A binder for this site, on a GGDEF domain-containing protein from an unclassified Mesorhizobium, has to cover hydrophobic side chains and pair with an exposed strand edge while accommodating the charged and polar groups around them.

The target sequence is: MRAMEELVDQARKEGIGHQFMFIDLDHFKLVNDTGGHAAGDALLKRVAEAVHGVLGPQDMVARLGGDEFAVILKSGSAAGARIAARSIIDAIQGLDFTWEGRPHSIGASIGLAPINADCGAVDEIIARADAACYVAKAAGRGCVSMAPETDAKDDRVEIETPTPLAAAS

The starting 64-residue minibinder is: EEDIRLSPENRRKFRFFLRYFRRRYFEVVAEVEDEDPETGRVFIRIIARDESGRPYPFFIIVRR

This is the structural model for those sequences.
């Protein structure tokens, strides 16, 4: 809770916001199956280094689990965040990774969600970016999707007669 | 624990990820594993343990 509020407050003061980026590696299991877990672990470190190499000094990369990474990206716009995501995908696809004489390549799918006052909790921001990442995977992998705008039902004004009673009761 | 020195901005982001791990695991320990003097890049090892004590390794990469 408070960590997100601090990022939102910082964005207000500086006029530049933050984006949460969820990264999922495409077909990572194949690397483990082909080169073993040691190859997979080595590749994960190379991926994290490649991702961080694309980013600026105020961006942060975390590995969240198996083949999942997150970035807190300082960006003034959704368009800028999308460009950064494309650069990360390209950097991962372009990795020259060899393990015990065998080359391995890997792709990535990315979901983005803004960190702003409309988001309730850290877990909600992560869930929105994760859902966007799933959309990228469904669209063919190797791409980036933006989280849909937080569409509170309140933006849609529908007047319904309440069912009495839920009528029940 | 407070030995991890980060700029104020990067400390905010570090706290963001620490909260993520602490909401999911029973115990979370963070320590600097390695630092690249050429880039200023810091590798922070995260050891997260569930209620049974089983460790799960994660990491964070950031510049100081």
């Amino acid at each position: 809770m408070r960590a997100m509020e601090e990022l939102v407050d910082q964005a207000r003061k500086e006029g530049i916001g933050h984006q949460f980026m969820f990264i999922d590696l495409d077909h990572f299991k194949l690397v483990n199956d082909t080169g073993g877990h040691a190859a997979g672990d080595a590749l994960l470190k190379r991926v994290a280094e490649a991702v961080h190499g694309v980013l600026g000094p105020q961006d942060m990369v975390a590995r969240l689990g198996g083949d999942e990474f997150a970035v807190i990206l300082k960006s003034g716009s959704a368009a800028g965040a999308r460009i950064a995501a494309r650069s990360i995908i390209d950097a991962i696809q372009g990795l020259d990774f060899t393990w015990e004489g065998r080359p391995h390549s890997i792709g990535a799918s990315i979901g983005l969600a803004p960190i702003n006052a409309d988001c309730g909790a850290v877990d909600e921001i992560i869930a929105r970016a994760d859902a966007a990442c799933y959309v990228a995977k469904a669209a063919g992998r190797g791409c980036v999707s933006m989280a849909p705008e937080t569409d509170a039902k309140d933006d849609r004004v529908e007047i319904e007669t309440p069912t009495p009673l839920a009528a029940a009761s | 624990e407070e030995d991890i020195r980060l700029s104020p901005e990067n400390r905010r982001k570090f706290r963001f990820f620490l909260r993520y791990f602490r909401r999911r695991y029973f115990e979370v320990v963070a320590e600097v594993e390695d630092e690249d003097p050429e880039t200023g890049r810091v590798f922070i090892r995260i050891i997260a343990r569930d209620e049974s004590g089983r460790p799960y390794p994660f990491f964070i990469i950031v510049r100081r």

All structures and outcomes here come from prediction, not from experiment. The binder's first helix lays its aromatic rings on the target, while its third strand makes backbone hydrogen bonds with target Val61 and Arg63. Each mutant edits the binder and is compared with the working design, the best sequence so far.

F14W enlarges a helix residue that rests on target Met60. The mutant scores below the starting design. It has no reliable pose, so we can only suspect that the larger indole fits poorly here.

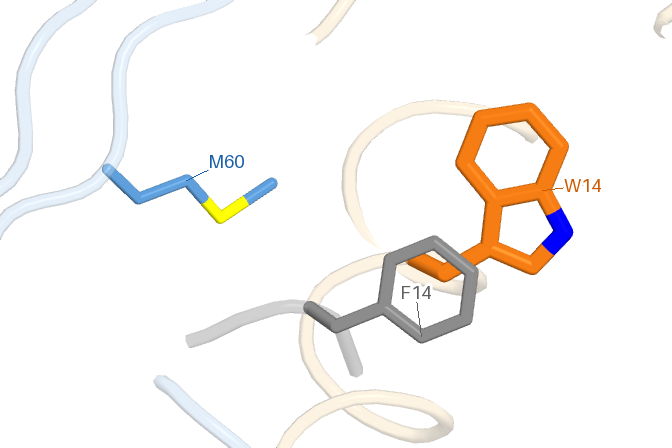
F14W beside target Met60, with the old side chain gray, the new one orange and target residues blue. Here and below, any dashes link polar atoms that lie close in one sampled model; the text counts only contacts that most of the models share.

E9S shortens a helix glutamate that hydrogen-bonds to target Gln10 and Gln58 and forms a salt bridge with target Lys74, but also lies near target Glu14. Predicted binding is greatly improved, and this becomes the working design. Serine keeps both hydrogen bonds, and binder Phe16 gains contact with target Met4. Relieving repulsion from Glu14 probably outweighs the lost salt bridge.

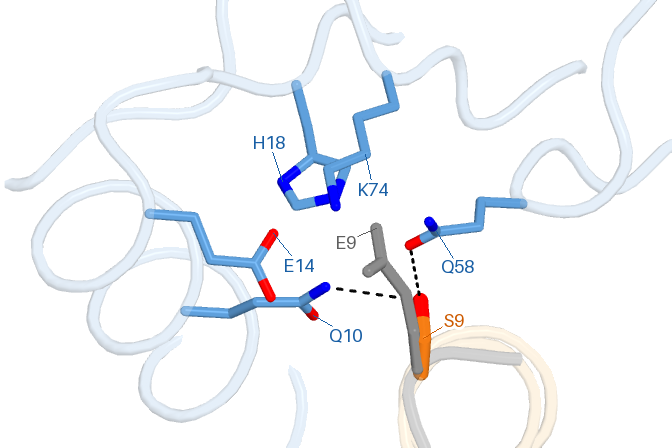
E9S among target Gln10, Glu14, Gln58 and Lys74.

I61L alters a third-strand residue lying against target Ala48, Glu49 and His52, its backbone paired with target Val61. The edit is predicted to be beneficial and is kept. Leucine has the same partners, while binder Phe16 loses target Ile125, so the contacts do not explain the gain. Moving the branch away from the backbone may simply fit better.

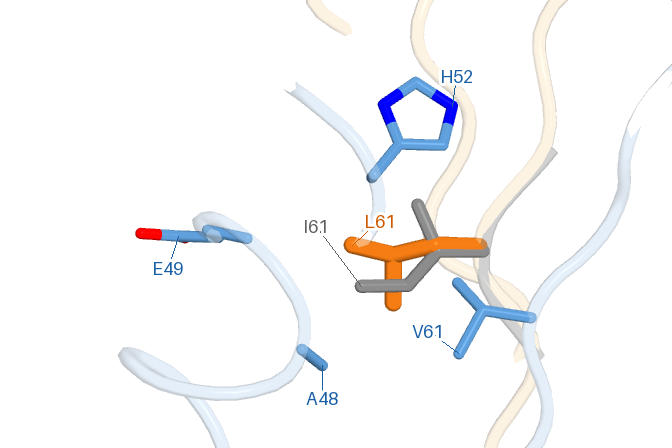
I61L with target Ala48, Glu49, His52 and Val61.

R12A trims a helix arginine that touches target Glu6 and hydrogen-bonds to target Gln10. This is expected to reduce affinity sharply. No dependable pose emerges, suggesting that, in this sequence, the arginine helps position the helix.

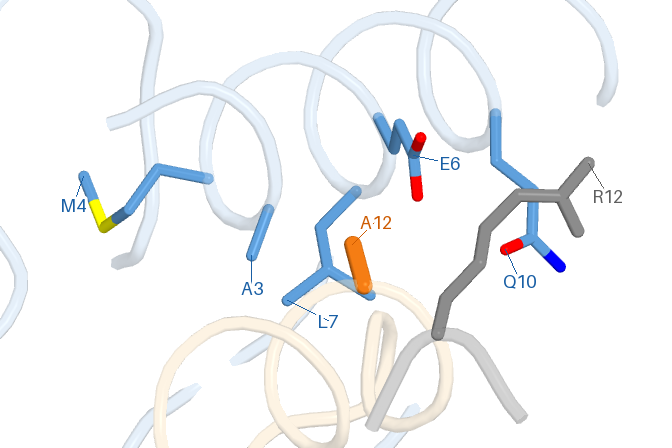
R12A overlaid on the earlier pose, near target Glu6, Leu7 and Gln10.

R12A+L18M combines that truncation with an edit at helix residue Leu18, which has no stable target contact. The mutant scores far below the working design. Its placement is again uncertain, so methionine offers no evident compensation.

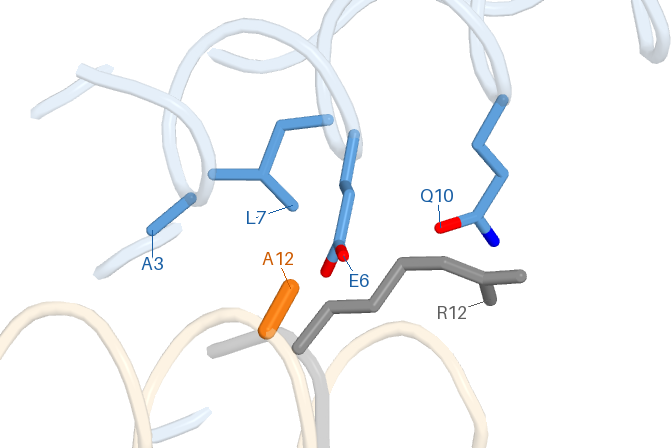
R12A overlaid on the earlier pose, beside target Ala3, Glu6, Leu7 and Gln10.

Y25W replaces a loop tyrosine that only grazes target Thr161. Predicted binding is reduced. Tryptophan finds no lasting partner, and contacts shift elsewhere: binder Phe16 and Phe17 gain target Ile125 and Phe20, respectively, but binder Tyr20 loses its hydrogen bond to the backbone of target Leu64, and contacts with target Ile159 and Pro164 disappear. The effect may therefore be indirect.

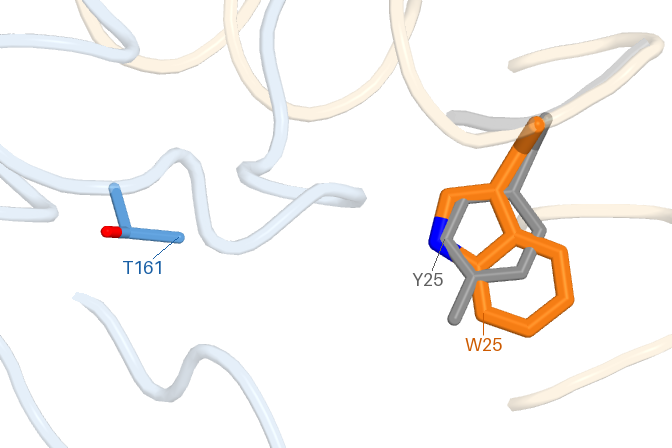
Y25W near target Thr161.

S9N+K13L+F16M+P55W changes four interface residues. Ser9 and Lys13 hydrogen-bond to target Gln58, Phe16 nestles among target Met4, Leu7, Phe20, Ile72 and Val122, and Pro55 meets target Leu165. The set is predicted to be strongly deleterious, and the pose becomes unreliable. Losing the ring's packing or the lysine's hydrogen bond could be responsible, but neither is isolated.

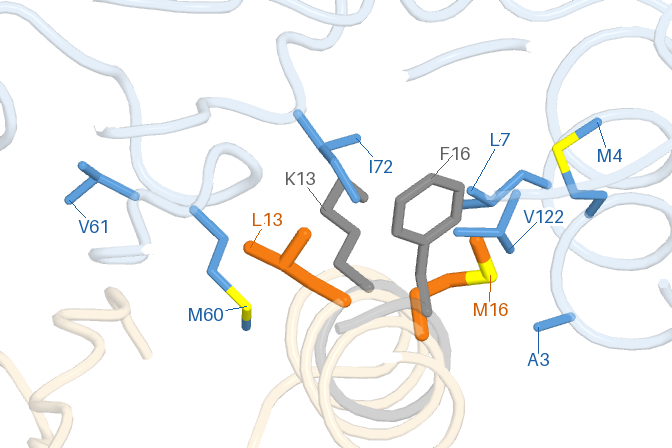
F16M and K13L overlaid on the earlier pose, with target Met4, Leu7, Met60, Ile72 and Val122.

F14M+R19Q+R54Y+P57T replaces Phe14 on target Met60, Arg19 brushing the target's N-terminus and Val122, and Arg54 and Pro57 against the target's tail at Pro162, Pro164 and Leu165. Predicted binding is greatly reduced. With four edits and no trustworthy pose, the cause stays open.

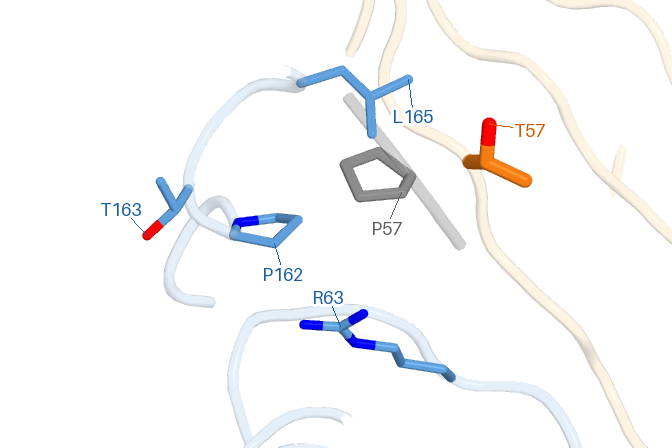
P57T overlaid on the earlier pose, near target Arg63, Pro162 and Leu165.

R24L+R54D+P55L+P57T changes Arg24, which forms a salt bridge with target Asp123, and three strand residues touching the target's tail. This mutant scores far below the working design and cannot be placed with confidence. Losing a charge pair and two conformation-restricting prolines could each contribute.

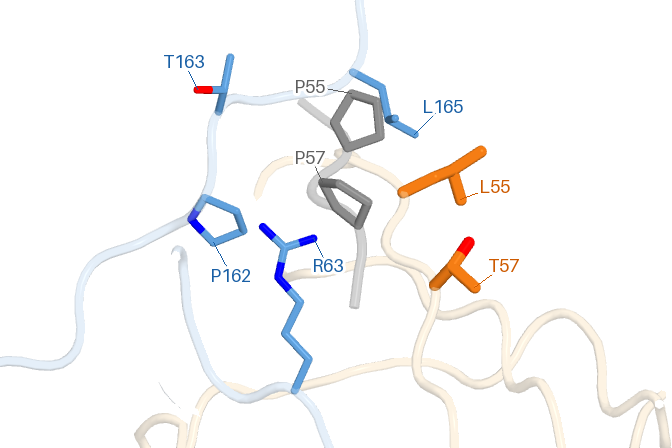
P57T and P55L overlaid on the earlier pose, by target Pro162, Thr163 and Leu165.

Y25L returns to the loop tyrosine at the edge of target Thr161. It is expected to reduce affinity markedly, and no clear pose results. So faint a contact explains little, but the declines with both leucine and tryptophan suggest that tyrosine supports the binder's own shape.

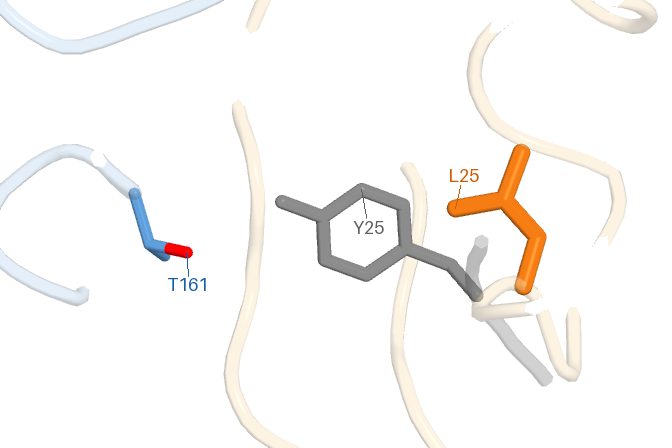
Y25L overlaid on the earlier pose, near target Thr161.

P55E+F59M edits the third strand, where Pro55 meets target Leu165 and Phe59 lies against target Ala48, Arg63 and Phe69. The pair is predicted to be strongly deleterious, leaving the binder's position unresolved. Flexible methionine may replace the flat ring poorly, although the new glutamate could equally be the cause.

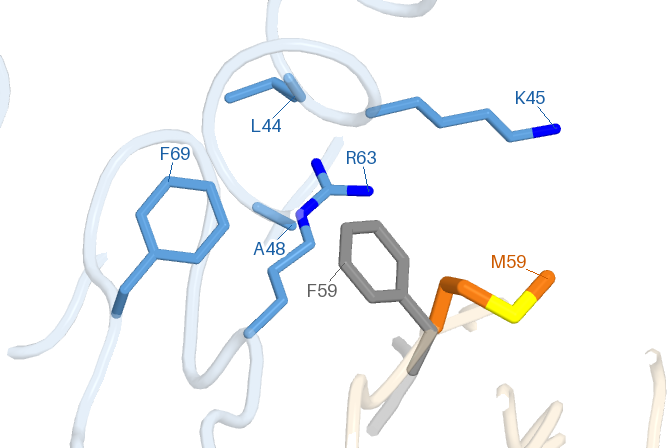
F59M overlaid on the earlier pose, among target Lys45, Ala48, Arg63 and Phe69.

P57N exchanges the strand proline that touches target Pro162 and Leu165. Predicted binding is much reduced, with no reliable pose. This single edit implicates the position directly: proline's rigid, nonpolar ring may supply shape and packing that polar asparagine, and perhaps threonine earlier, cannot.

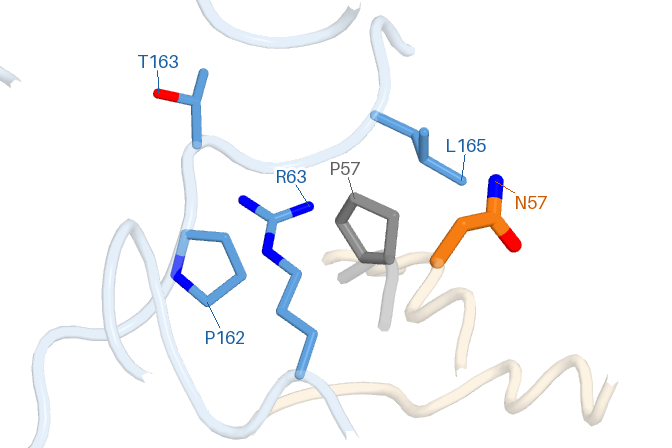
P57N overlaid on the earlier pose, with target Arg63, Pro162 and Leu165.

K13F+Y56F alters Lys13, which lies along target Met60 and Ile72 and hydrogen-bonds to the backbone of target Gln58, and Tyr56, which touches target Thr161, Pro162 and Pro164. The mutant scores far below the working design, and its pose is uncertain. Both edits remove hydrogen-bonding groups, so either might matter.

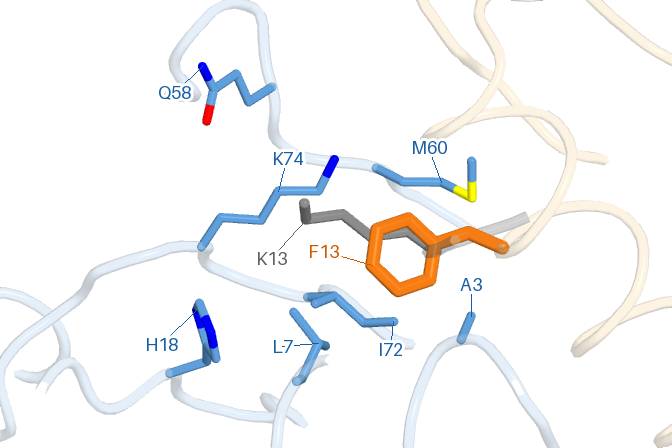
K13F with target Gln58, Met60, Ile72 and Lys74.

N10A+K13G+F17A+F21Y reworks the helix. Asn10 and Lys13 bond to the target backbone at Pro57 and Gln58, Phe17 covers target Met60, Ala62, Leu64, Ala70 and Ile72, and Phe21 skims target Arg63 and Leu64. The combination is expected to reduce affinity greatly, and gives no convincing pose. It plausibly hollows out the interface, while glycine may also destabilize the helix.

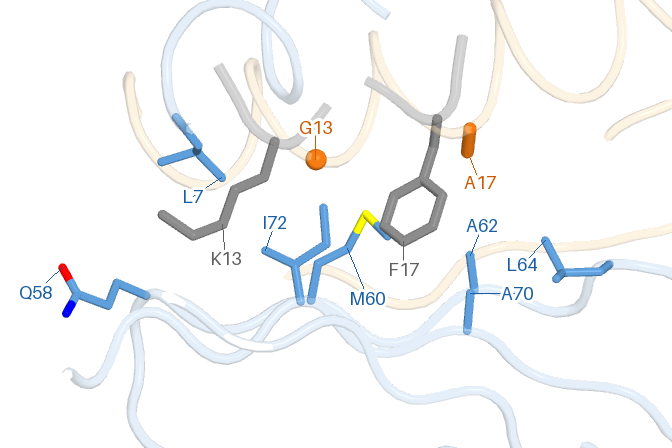
F17A and K13G with target Gln58, Met60, Ala62, Leu64 and Ile72.

R19E+R63N replaces helix residue Arg19, in marginal contact with target Met1, Arg2 and Val122, and strand residue Arg63, against target His52 and Pro57. Predicted binding is improved, and both edits enter the working design. Glu19 hydrogen-bonds to the backbone of target Ala3 and touches target Val122, while Asn63 hydrogen-bonds to His52 and retains Pro57. Either new bond may help, as might placing a negative charge near the target's N-terminus and Arg2.

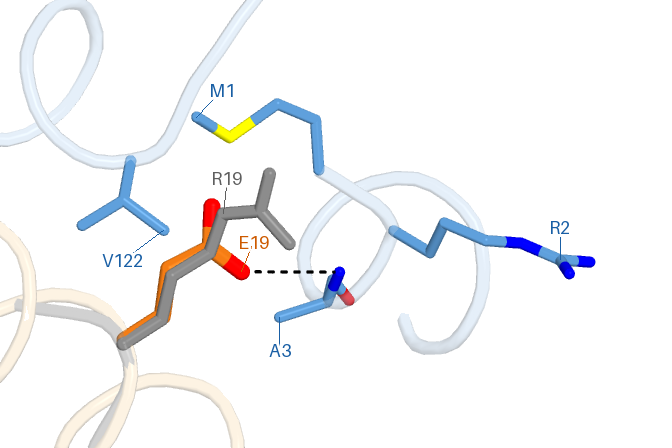
R19E near target Met1, Arg2, Ala3 and Val122.

E2S+R11M+R12A+V62T changes Glu2 and Arg11, neither with a stable target contact, Arg12 against target Glu6 and Gln10, and Val62 on target Met60. The set is predicted to be beneficial and is carried forward. Ala12 sits against target Glu6 and Leu7, and Thr62 keeps Met60 while hydrogen-bonding to the backbone of target Asp59. Binder Ser9 loses its hydrogen bonds, but binder Pro8 gains a backbone bond to target Gln10, and binder Phe16 reaches target Ile126. The helix may have settled differently. No single edit can take the credit, and the cost of R12A evidently depends on the surrounding sequence.

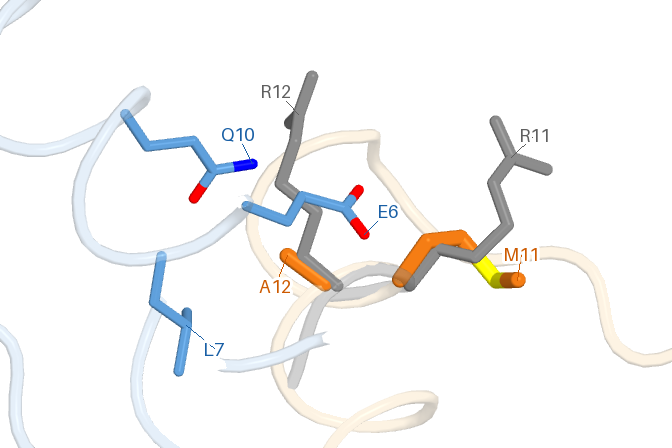
R12A and R11M near target Glu6, Leu7 and Gln10.

This mutant is the best overall, scoring far above the start with a confidently predicted interface. It carries E2S+E9S+R11M+R12A+R19E+I61L+V62T+R63N.

Its sequence is: ESDIRLSPSNMAKFRFFLEYFRRRYFEVVAEVEDEDPETGRVFIRIIARDESGRPYPFFILTNR

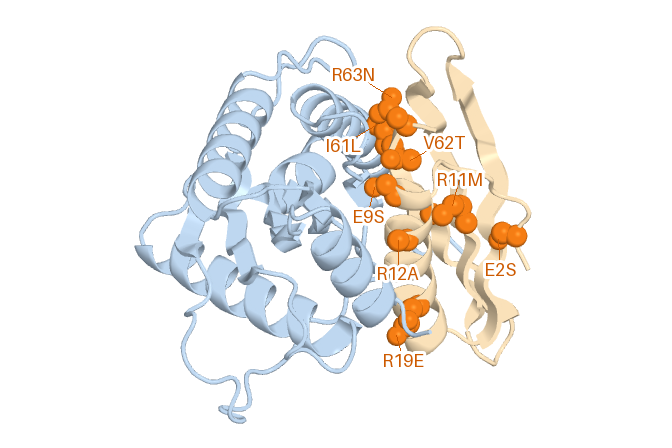
The final complex, with the target pale blue, the binder pale orange and side chains that differ from the start as orange spheres.

The predictions favor a binder whose helix presents Phe14, Phe16 and Phe17 to the hydrophobic surface around target Leu7, Phe20, Met60 and Ile72, with binder Lys13 reaching the backbone of target Gln58. Its third strand should pair with target Val61 and Arg63, carrying phenylalanine at 59 and leucine at 61. Evidence for binder Lys13, Phe16, Phe17 and Phe59 rests on contacts and combined edits only.

At the rim, the predictions favor small, neutral serine at binder position 9 and, less certainly, hydrogen-bonding side chains at 19, 62 and 63. The final model also retains salt bridges to target Glu6, Lys45, Glu49 and Asp123. They disfavor an acidic side chain near target Glu14, tryptophan at binder position 14, and the tested replacements of binder Tyr25 and Pro57. Alanine at binder position 12 fares well only alongside the later edits.